# Antibody variants against a Bacillota demethylase

The target was a demethylase from Bacillota, possibly a single domain of it.

Target sequence: MSIRKMKIQQGYIVYQIPAEEIVKLREADCFGNLCDSCNQTIEDTYYIPVLNWGMCKKCFDEWKETAIFYKEDTDFEELNIHWIEKWCDRLNISMTNTTFH

Starting antibody Fv, with its heavy (H:) and light (L:) chains each numbered sequentially: VH: EVQLLESGGGLVQPGGSLRLSCAASGFTFSDYAMSWVRQAPGKGLEWVSSISANGSFTYYADSVKGRFTISRDNSKNTLYLQMNSLRAEDTAVYYCARNLLTSGQSTGSADVWGQGTTVTVSS VL: QAVLTQPASLSASPGASASLTCTLRSGISVGGYMIYWYQQKPGSPPQYLLRYFSDSIKQQGSGVPSRFSGSKDASANAGILLISGLQSEDEADYYCMIKYGNDGVFGGGTKLTVL

In silico complex, binder last:
């Protein structure tokens, strides 16, 4: 399975990382095994560059419903977009682009 | 019970070296990024360095880059800080801390702290 | 300009509420940052209190009483630690922290006195 790169309606980029791909990123030490929001063990991970967080689906869905776009956060988001895409290139992990409704 | 115990502090002359250790117990050490945070006498907290769970990524405050090296030995549940070219401004209590966040870019977000080891840099 | 600014001291009465601010410098927005809060009593290491991004994304530290809570004041560009029902044991130094790039950045700390 490939990583799904999404743009939420508020304008932030999110990466949906399936279990088999997050394992590769964990082996490279890019991610741990806990949701950064609730600290529960997770497999399928939603990486949110503007937060620099990996979340479980439940926490991501809650964040998505309340997220507000701030122009001032664009530089930090872009930094982290470059970081995750650089590692995906190094690990030969493919992506698909989708739009989140 | 989750515990972190620092050791290796002491009195050292400027330009000297020390190696701090932090023994971890009560949790799966290899699952967590780790940090060193210091506090100069009568001053606030200053993040020093962080290391990812398997050690692949290290991060340093500008004030210590090139002089300090963070490392870990996951087989011994131990975090290290090698401090070289010590200066008077490095005088502080050094805390070992377990990071809350698990991403490889996590720094300074500690949920468990050791009791600290004191480093004094003085002639 | 420091990345995070905290007032050096704050006083409040037992049973009252204290509102501790952590102001981000111009050029960065509090809305995009998780704000971490730590308590430190004299002679002790810091203790993690809580972290706050939004009302839906927040976490209370283990064993931290619910009278400690986080919020943000967007108009002041600040994170807020609210301590309600103040008790004498709440007298301590309080630090905020954010992840700024790859660095952990602490505020200068606020000494809370309960009189």

All structures and binding outcomes here were predicted in silico, not measured.

## Variant 1: L:Met34Arg

L:Met34Arg, in CDR-L1, gave a poorer predicted binder than the starting design, which remained the incumbent. The methionine had rested against target Trp53, whereas the arginine variant could not be placed reliably on the target. A charged group probably suited this aromatic surface less well than a flexible, nonpolar side chain did.

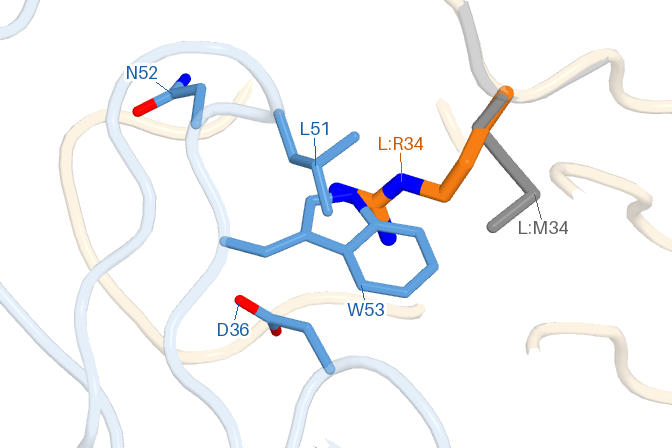
L:Met34Arg laid onto the earlier pose, with the old side chain in gray, the new one in orange, and target Asp36, Leu51, Asn52 and Trp53 in blue. Here and below, any dashes link polar atoms that lie close in one sampled model; the text goes by what most predictions agree on, which may be fewer bonds.

## Variant 2: H:Ser52Met

The CDR-H2 mutation H:Ser52Met left predicted binding about the same and was not kept. Serine had donated a hydrogen bond to target Asp29, while methionine simply lay against it. Elsewhere, H:Asp31 gained a hydrogen bond to target Asn33, and H:Ser103 met target Phe31 and the backbone of target Gly54. These additions may have offset the lost bond.

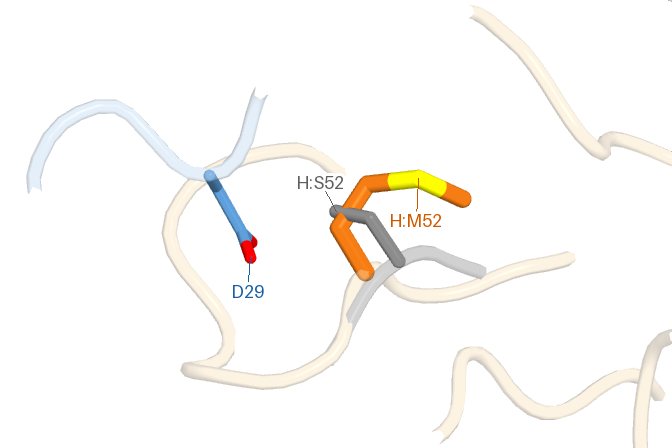
H:Ser52Met beside target Asp29.

## Variant 3: H:Leu101Lys

With H:Leu101Lys in CDR-H3, the antibody was a poorer predicted binder, and the incumbent stood. Leucine had packed against target Asp36. Although lysine might seem a natural partner for an aspartate, no dependable bound arrangement emerged. The site may have needed leucine's branched, nonpolar shape more than an opposite charge.

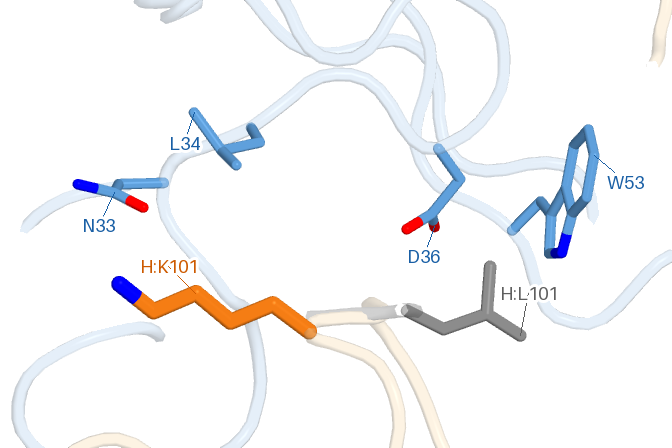
H:Leu101Lys with target Asn33, Leu34, Asp36 and Trp53.

## Variant 4: L:Gly32Tyr

L:Gly32Tyr, in CDR-L1, produced a poorer predicted binder and was dropped. Glycine had only grazed target Leu51 and Tyr70, and with tyrosine the antibody's placement became uncertain. One plausible reading is that the large ring could not be accommodated between the loop and the target.

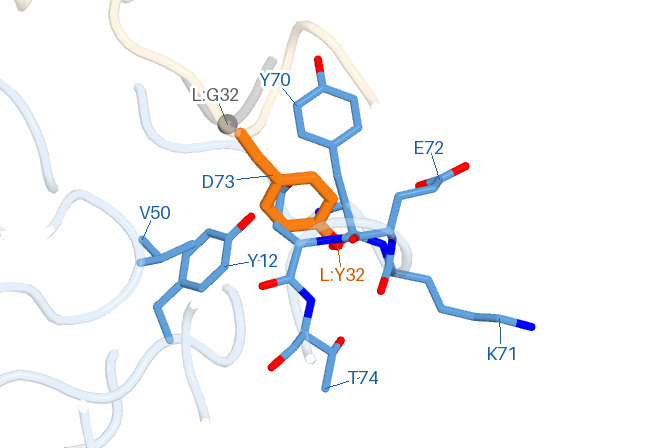
L:Gly32Tyr laid onto the earlier pose, near target Tyr12, Val50, Tyr70 and Asp73.

## Variant 5: H:Asn54Ile

H:Asn54Ile, in CDR-H2, made a better predicted binder, which became the incumbent. Both residues touched target Asp29 and hydrogen-bonded to it through their backbone, so that bond did not require the asparagine side chain. Nearby, H:Ser56 gained a side-chain hydrogen bond to the same aspartate. Isoleucine may have helped indirectly, by settling the loop around the carboxylate.

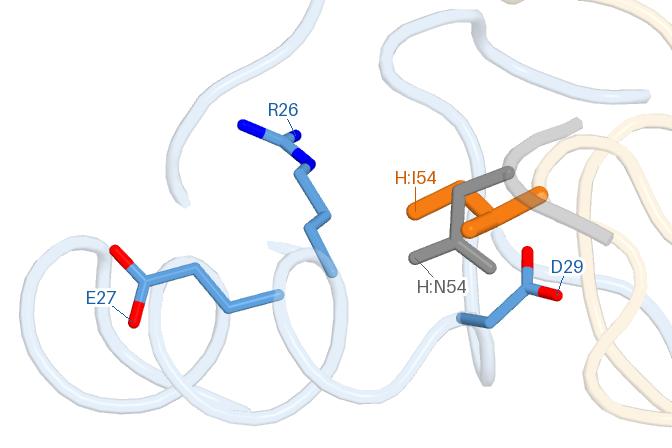
H:Asn54Ile with target Arg26, Glu27 and Asp29.

## Variant 6: H:Ala53Arg and L:Gly32Asn

Together, H:Ala53Arg in CDR-H2 and L:Gly32Asn in CDR-L1 yielded a better predicted binder, and both were carried forward. Arginine preserved alanine's backbone hydrogen bond to target Asp29. Its long side chain also reached the backbone of target Arg26 and Phe31, forming hydrogen bonds, and lay against target Gly32.

Contact at L:32 remained faint, shifting from target Val50, Leu51, Tyr70 and Asp73 to Glu72, Asp73, Asp75 and Phe76. Meanwhile, H:Asp31 gained a hydrogen bond to target Asn33, and H:Gln105 lost its backbone bond to target Asn52. Since neither mutation was tested alone, the gain could not be assigned to either.

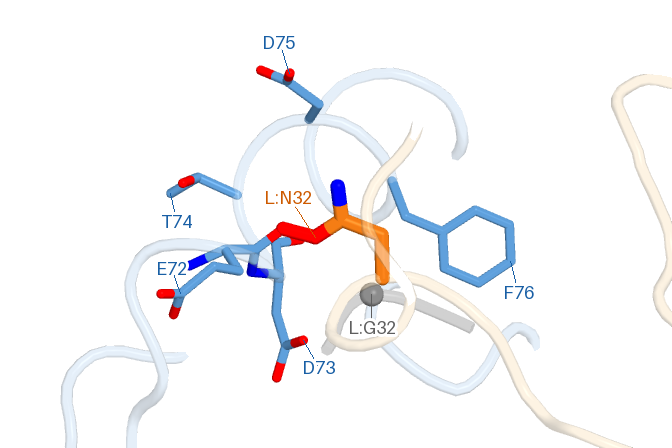
L:Gly32Asn near target Glu72, Asp73, Asp75 and Phe76, with the old binder laid onto the new pose.

## Variant 7: L:Tyr33Arg

The variant carrying L:Tyr33Arg in CDR-L1 was a far better predicted binder and took over as the incumbent. Tyrosine had made no lasting contact with the target, whereas arginine formed a salt bridge with target Asp73. Its neighbor L:Asn32 now packed against target Leu51 and Tyr70, and the backbone of H:Leu100 gained a hydrogen bond to target Asn39. The charge pair probably anchored CDR-L1 and helped other residues to seat.

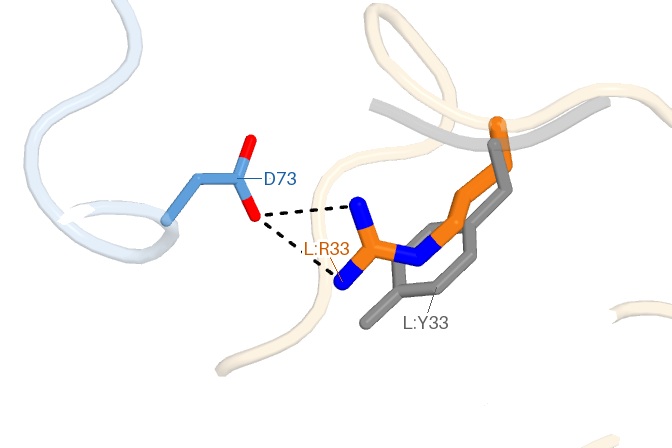
L:Tyr33Arg and target Asp73, with the old binder laid onto the new pose.

## Variant 8: H:Leu100Thr and H:Gln105Arg

Combining H:Leu100Thr and H:Gln105Arg in CDR-H3 gave a comparable predicted binder, so neither was retained. Threonine kept the hydrogen bond to target Asn39, as was reasonable for a contact made by the backbone. Glutamine had hydrogen-bonded to target Asn52, Asn80 and Trp83 while packing against Asn52 and Trp83. Of those bonds, arginine kept only the one to Asn80, and it lay along target Leu79 and Trp83, perhaps trading polar contact for nonpolar contact.

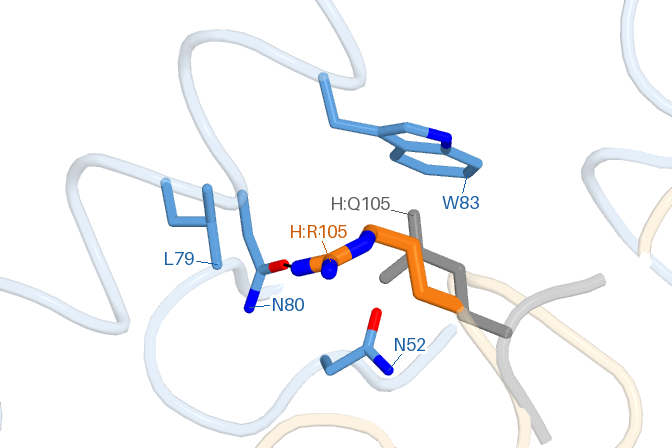
H:Gln105Arg with target Asn52, Leu79, Asn80 and Trp83.

## Variant 9: H:Tyr32Pro and L:Ile57Leu

Predicted binding was essentially unchanged by H:Tyr32Pro in CDR-H1 with L:Ile57Leu in CDR-L2, and the incumbent stayed. Proline gave up tyrosine's contact with target Leu34. Leucine remained against target Trp63 but exchanged Trp53 for Met55 and Cys59. H:Arg53 also lost a salt bridge that it made with target Asp29 in the incumbent. Either the gains and losses balanced, or these contacts mattered little.

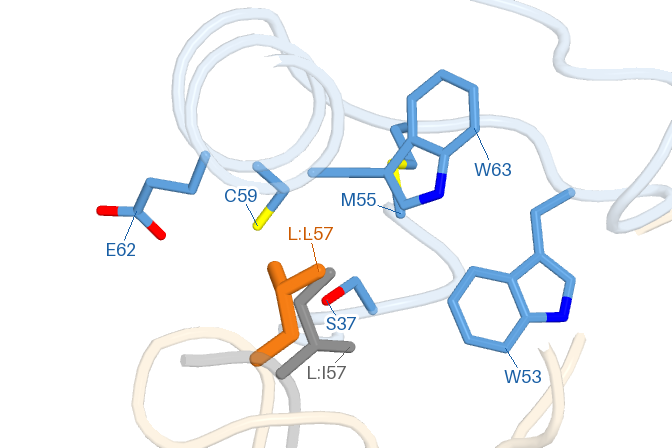
L:Ile57Leu among target Trp53, Met55, Cys59 and Trp63.

## Variant 10: H:Gln105Arg

On its own, H:Gln105Arg made neither a better nor a poorer predicted binder, and it was set aside. Arginine again bonded to target Asn80 and rested on Leu79 and Trp83, while its backbone now bonded to target Asn52. Glutamine's side-chain bonds to Asn52 and Trp83 thus appeared replaceable, at least by another long, polar residue.

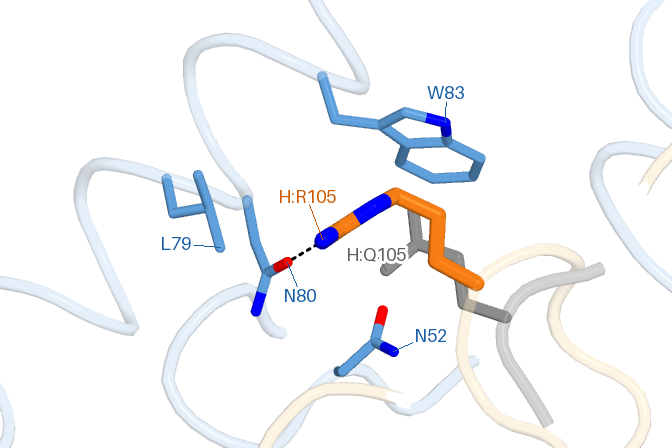
H:Gln105Arg beside target Asn52, Leu79, Asn80 and Trp83.

## Variant 11: L:Asn32Leu

L:Asn32Leu, in CDR-L1, resulted in a poorer predicted binder and was discarded. Asparagine had hydrogen-bonded to target Tyr12 and Asp73 while fitting against Leu51, Tyr70 and Asp73. Leucine touched target Tyr12, Tyr70 and Asp73, but its side chain could offer no hydrogen bonds. Covering a hydroxyl and a carboxylate with hydrocarbon was probably costly.

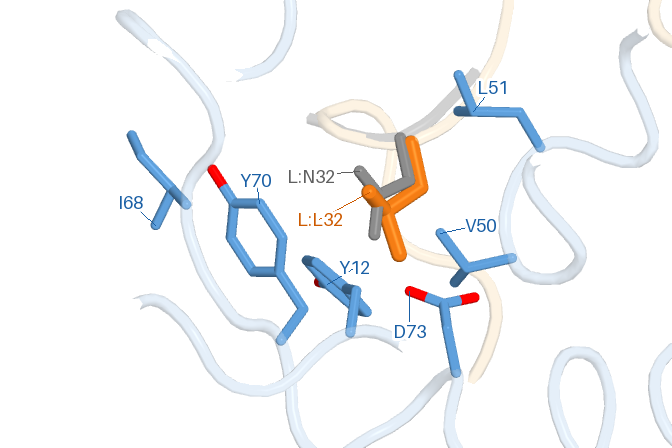
L:Asn32Leu with target Tyr12, Leu51, Tyr70 and Asp73.

## Variant 12: L:Asn32His

At the same position, L:Asn32His gave a poorer predicted binder, leaving asparagine in place. Histidine preserved the hydrogen bonds to target Tyr12 and Asp73, added one to the backbone of target Ile68, and extended the packing to Tyr12. These local contacts did not explain the decline. However, H:Arg53 lost its salt bridge with target Asp29 and L:Ser29 lost contact with target Glu72, so fitting the larger ring may have disturbed the wider interface.

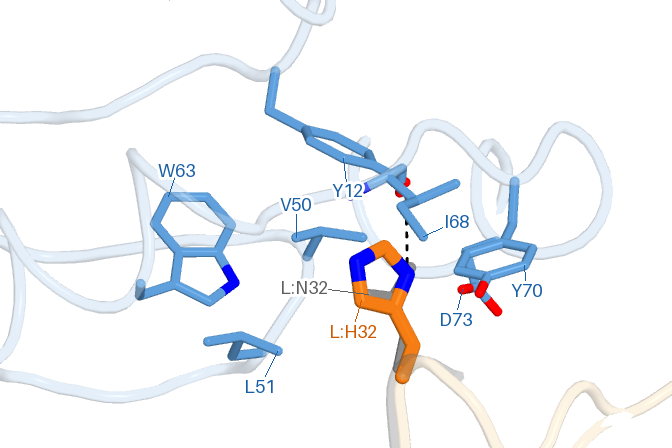
L:Asn32His with target Tyr12, Leu51, Ile68, Tyr70 and Asp73.

## Variant 13: H:Ser56Lys

H:Ser56Lys, in CDR-H2, was about level with the incumbent in predicted binding and was not adopted. Lysine maintained the backbone hydrogen bond and packing with target Asp29, but lost serine's side-chain bond and formed no salt bridge. That side-chain bond therefore seemed dispensable here, a reason for caution in crediting it with the earlier gain from H:Asn54Ile.

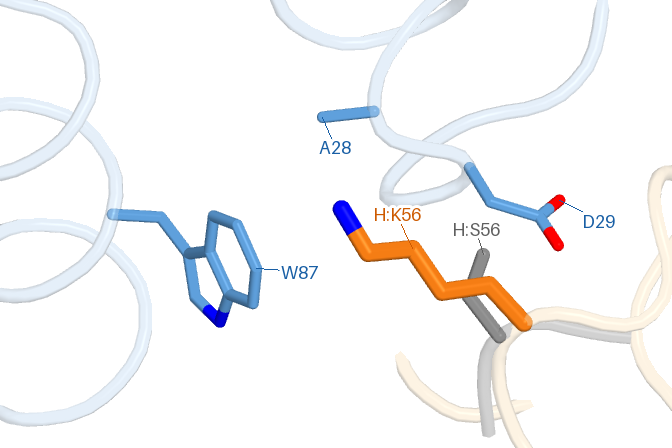
H:Ser56Lys near target Ala28, Asp29 and Trp87.

## Variant 14: H:Thr102Ser and H:Gln105Arg

The CDR-H3 pair H:Thr102Ser and H:Gln105Arg produced a similar predicted binder, and the incumbent held. Serine kept the backbone-to-backbone hydrogen bond with target Gly32 but, lacking threonine's methyl group, no longer packed against target Leu34. Arginine contacted target Asn80 and Trp83 but not Asn52, and H:Leu100 lost its bond to target Asn39. The surviving contacts may have sufficed to hold the loop.

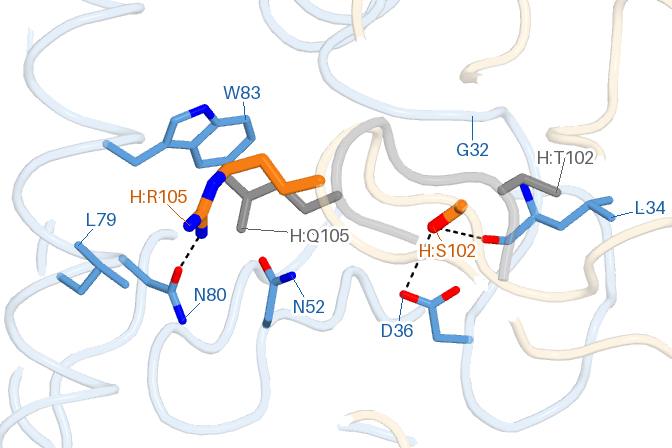
H:Thr102Ser and H:Gln105Arg with target Gly32, Leu34, Asn52, Asn80 and Trp83.

## Variant 15: H:Arg53Tyr and H:Ser103His

H:Arg53Tyr in CDR-H2 and H:Ser103His in CDR-H3 made no appreciable difference to predicted binding and were not carried forward. Tyrosine reproduced arginine's hydrogen bonds to the backbone of target Arg26 and Phe31, its backbone bond to Asp29 and its contact with Gly32. The salt bridge gave way to packing against target Asp29 and Phe31. Histidine also leaned on Phe31, which serine had only brushed, so added packing may have compensated for the lost charge.

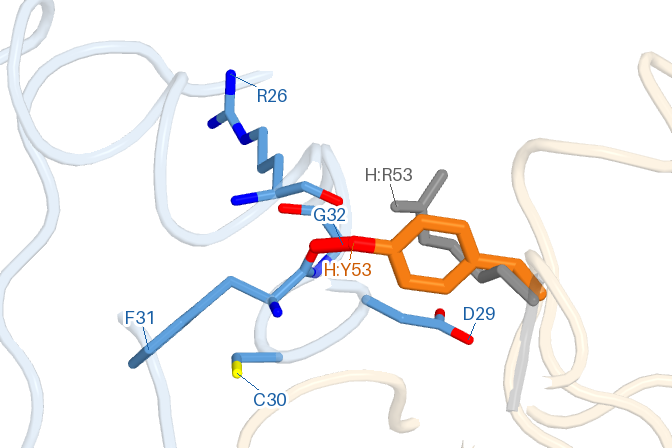
H:Arg53Tyr with target Arg26, Asp29, Phe31 and Gly32.

## The final design

Variant 7 was the best design overall and a far better predicted binder than the start, with a confidently modelled interface. It carried H:Ala53Arg, H:Asn54Ile, L:Gly32Asn and L:Tyr33Arg.

Final sequence: VH: EVQLLESGGGLVQPGGSLRLSCAASGFTFSDYAMSWVRQAPGKGLEWVSSISRIGSFTYYADSVKGRFTISRDNSKNTLYLQMNSLRAEDTAVYYCARNLLTSGQSTGSADVWGQGTTVTVSS VL: QAVLTQPASLSASPGASASLTCTLRSGISVGNRMIYWYQQKPGSPPQYLLRYFSDSIKQQGSGVPSRFSGSKDASANAGILLISGLQSEDEADYYCMIKYGNDGVFGGGTKLTVL

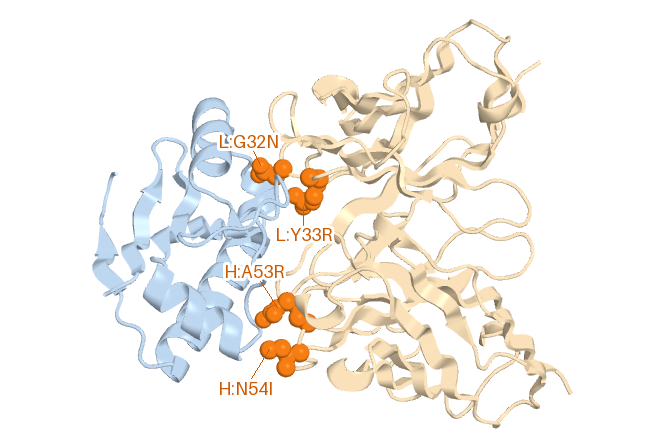
The whole final complex, with the target in pale blue, the binder in pale orange, and side chains that differ from the start as orange spheres.

## What this target wants from a binder

The predictions favored engaging target Asp73 and Asp29 in different ways. At Asp73, side-chain chemistry appeared decisive: arginine at L:33 supplied a salt bridge, and a compact, polar asparagine at L:32 bonded to both Asp73 and target Tyr12. Asp29 was held largely by the backbone of H:53 through H:56. There, the predictions favored isoleucine over asparagine at H:54. At H:53, arginine and tyrosine both reached the target backbone, although each was introduced only alongside another mutation.

Around these anchors, the favored design kept nonpolar packing, with L:Met34 on target Trp53 and H:Leu101 against target Asp36. L:Phe53 and L:Ile57 covered target Trp53 and Trp63, and H:Phe57 met target Trp87, though neither phenylalanine was varied. CDR-H3 paired its backbone with target Cys30 and Gly32, and accepted either glutamine or arginine at H:105.

The predictions argued against arginine at L:34, lysine at H:101, and bulkier or nonpolar residues at L:32. Positive charge was not favored for its own sake: it helped most clearly where it replaced a side chain with no steady contact and reached an acidic partner.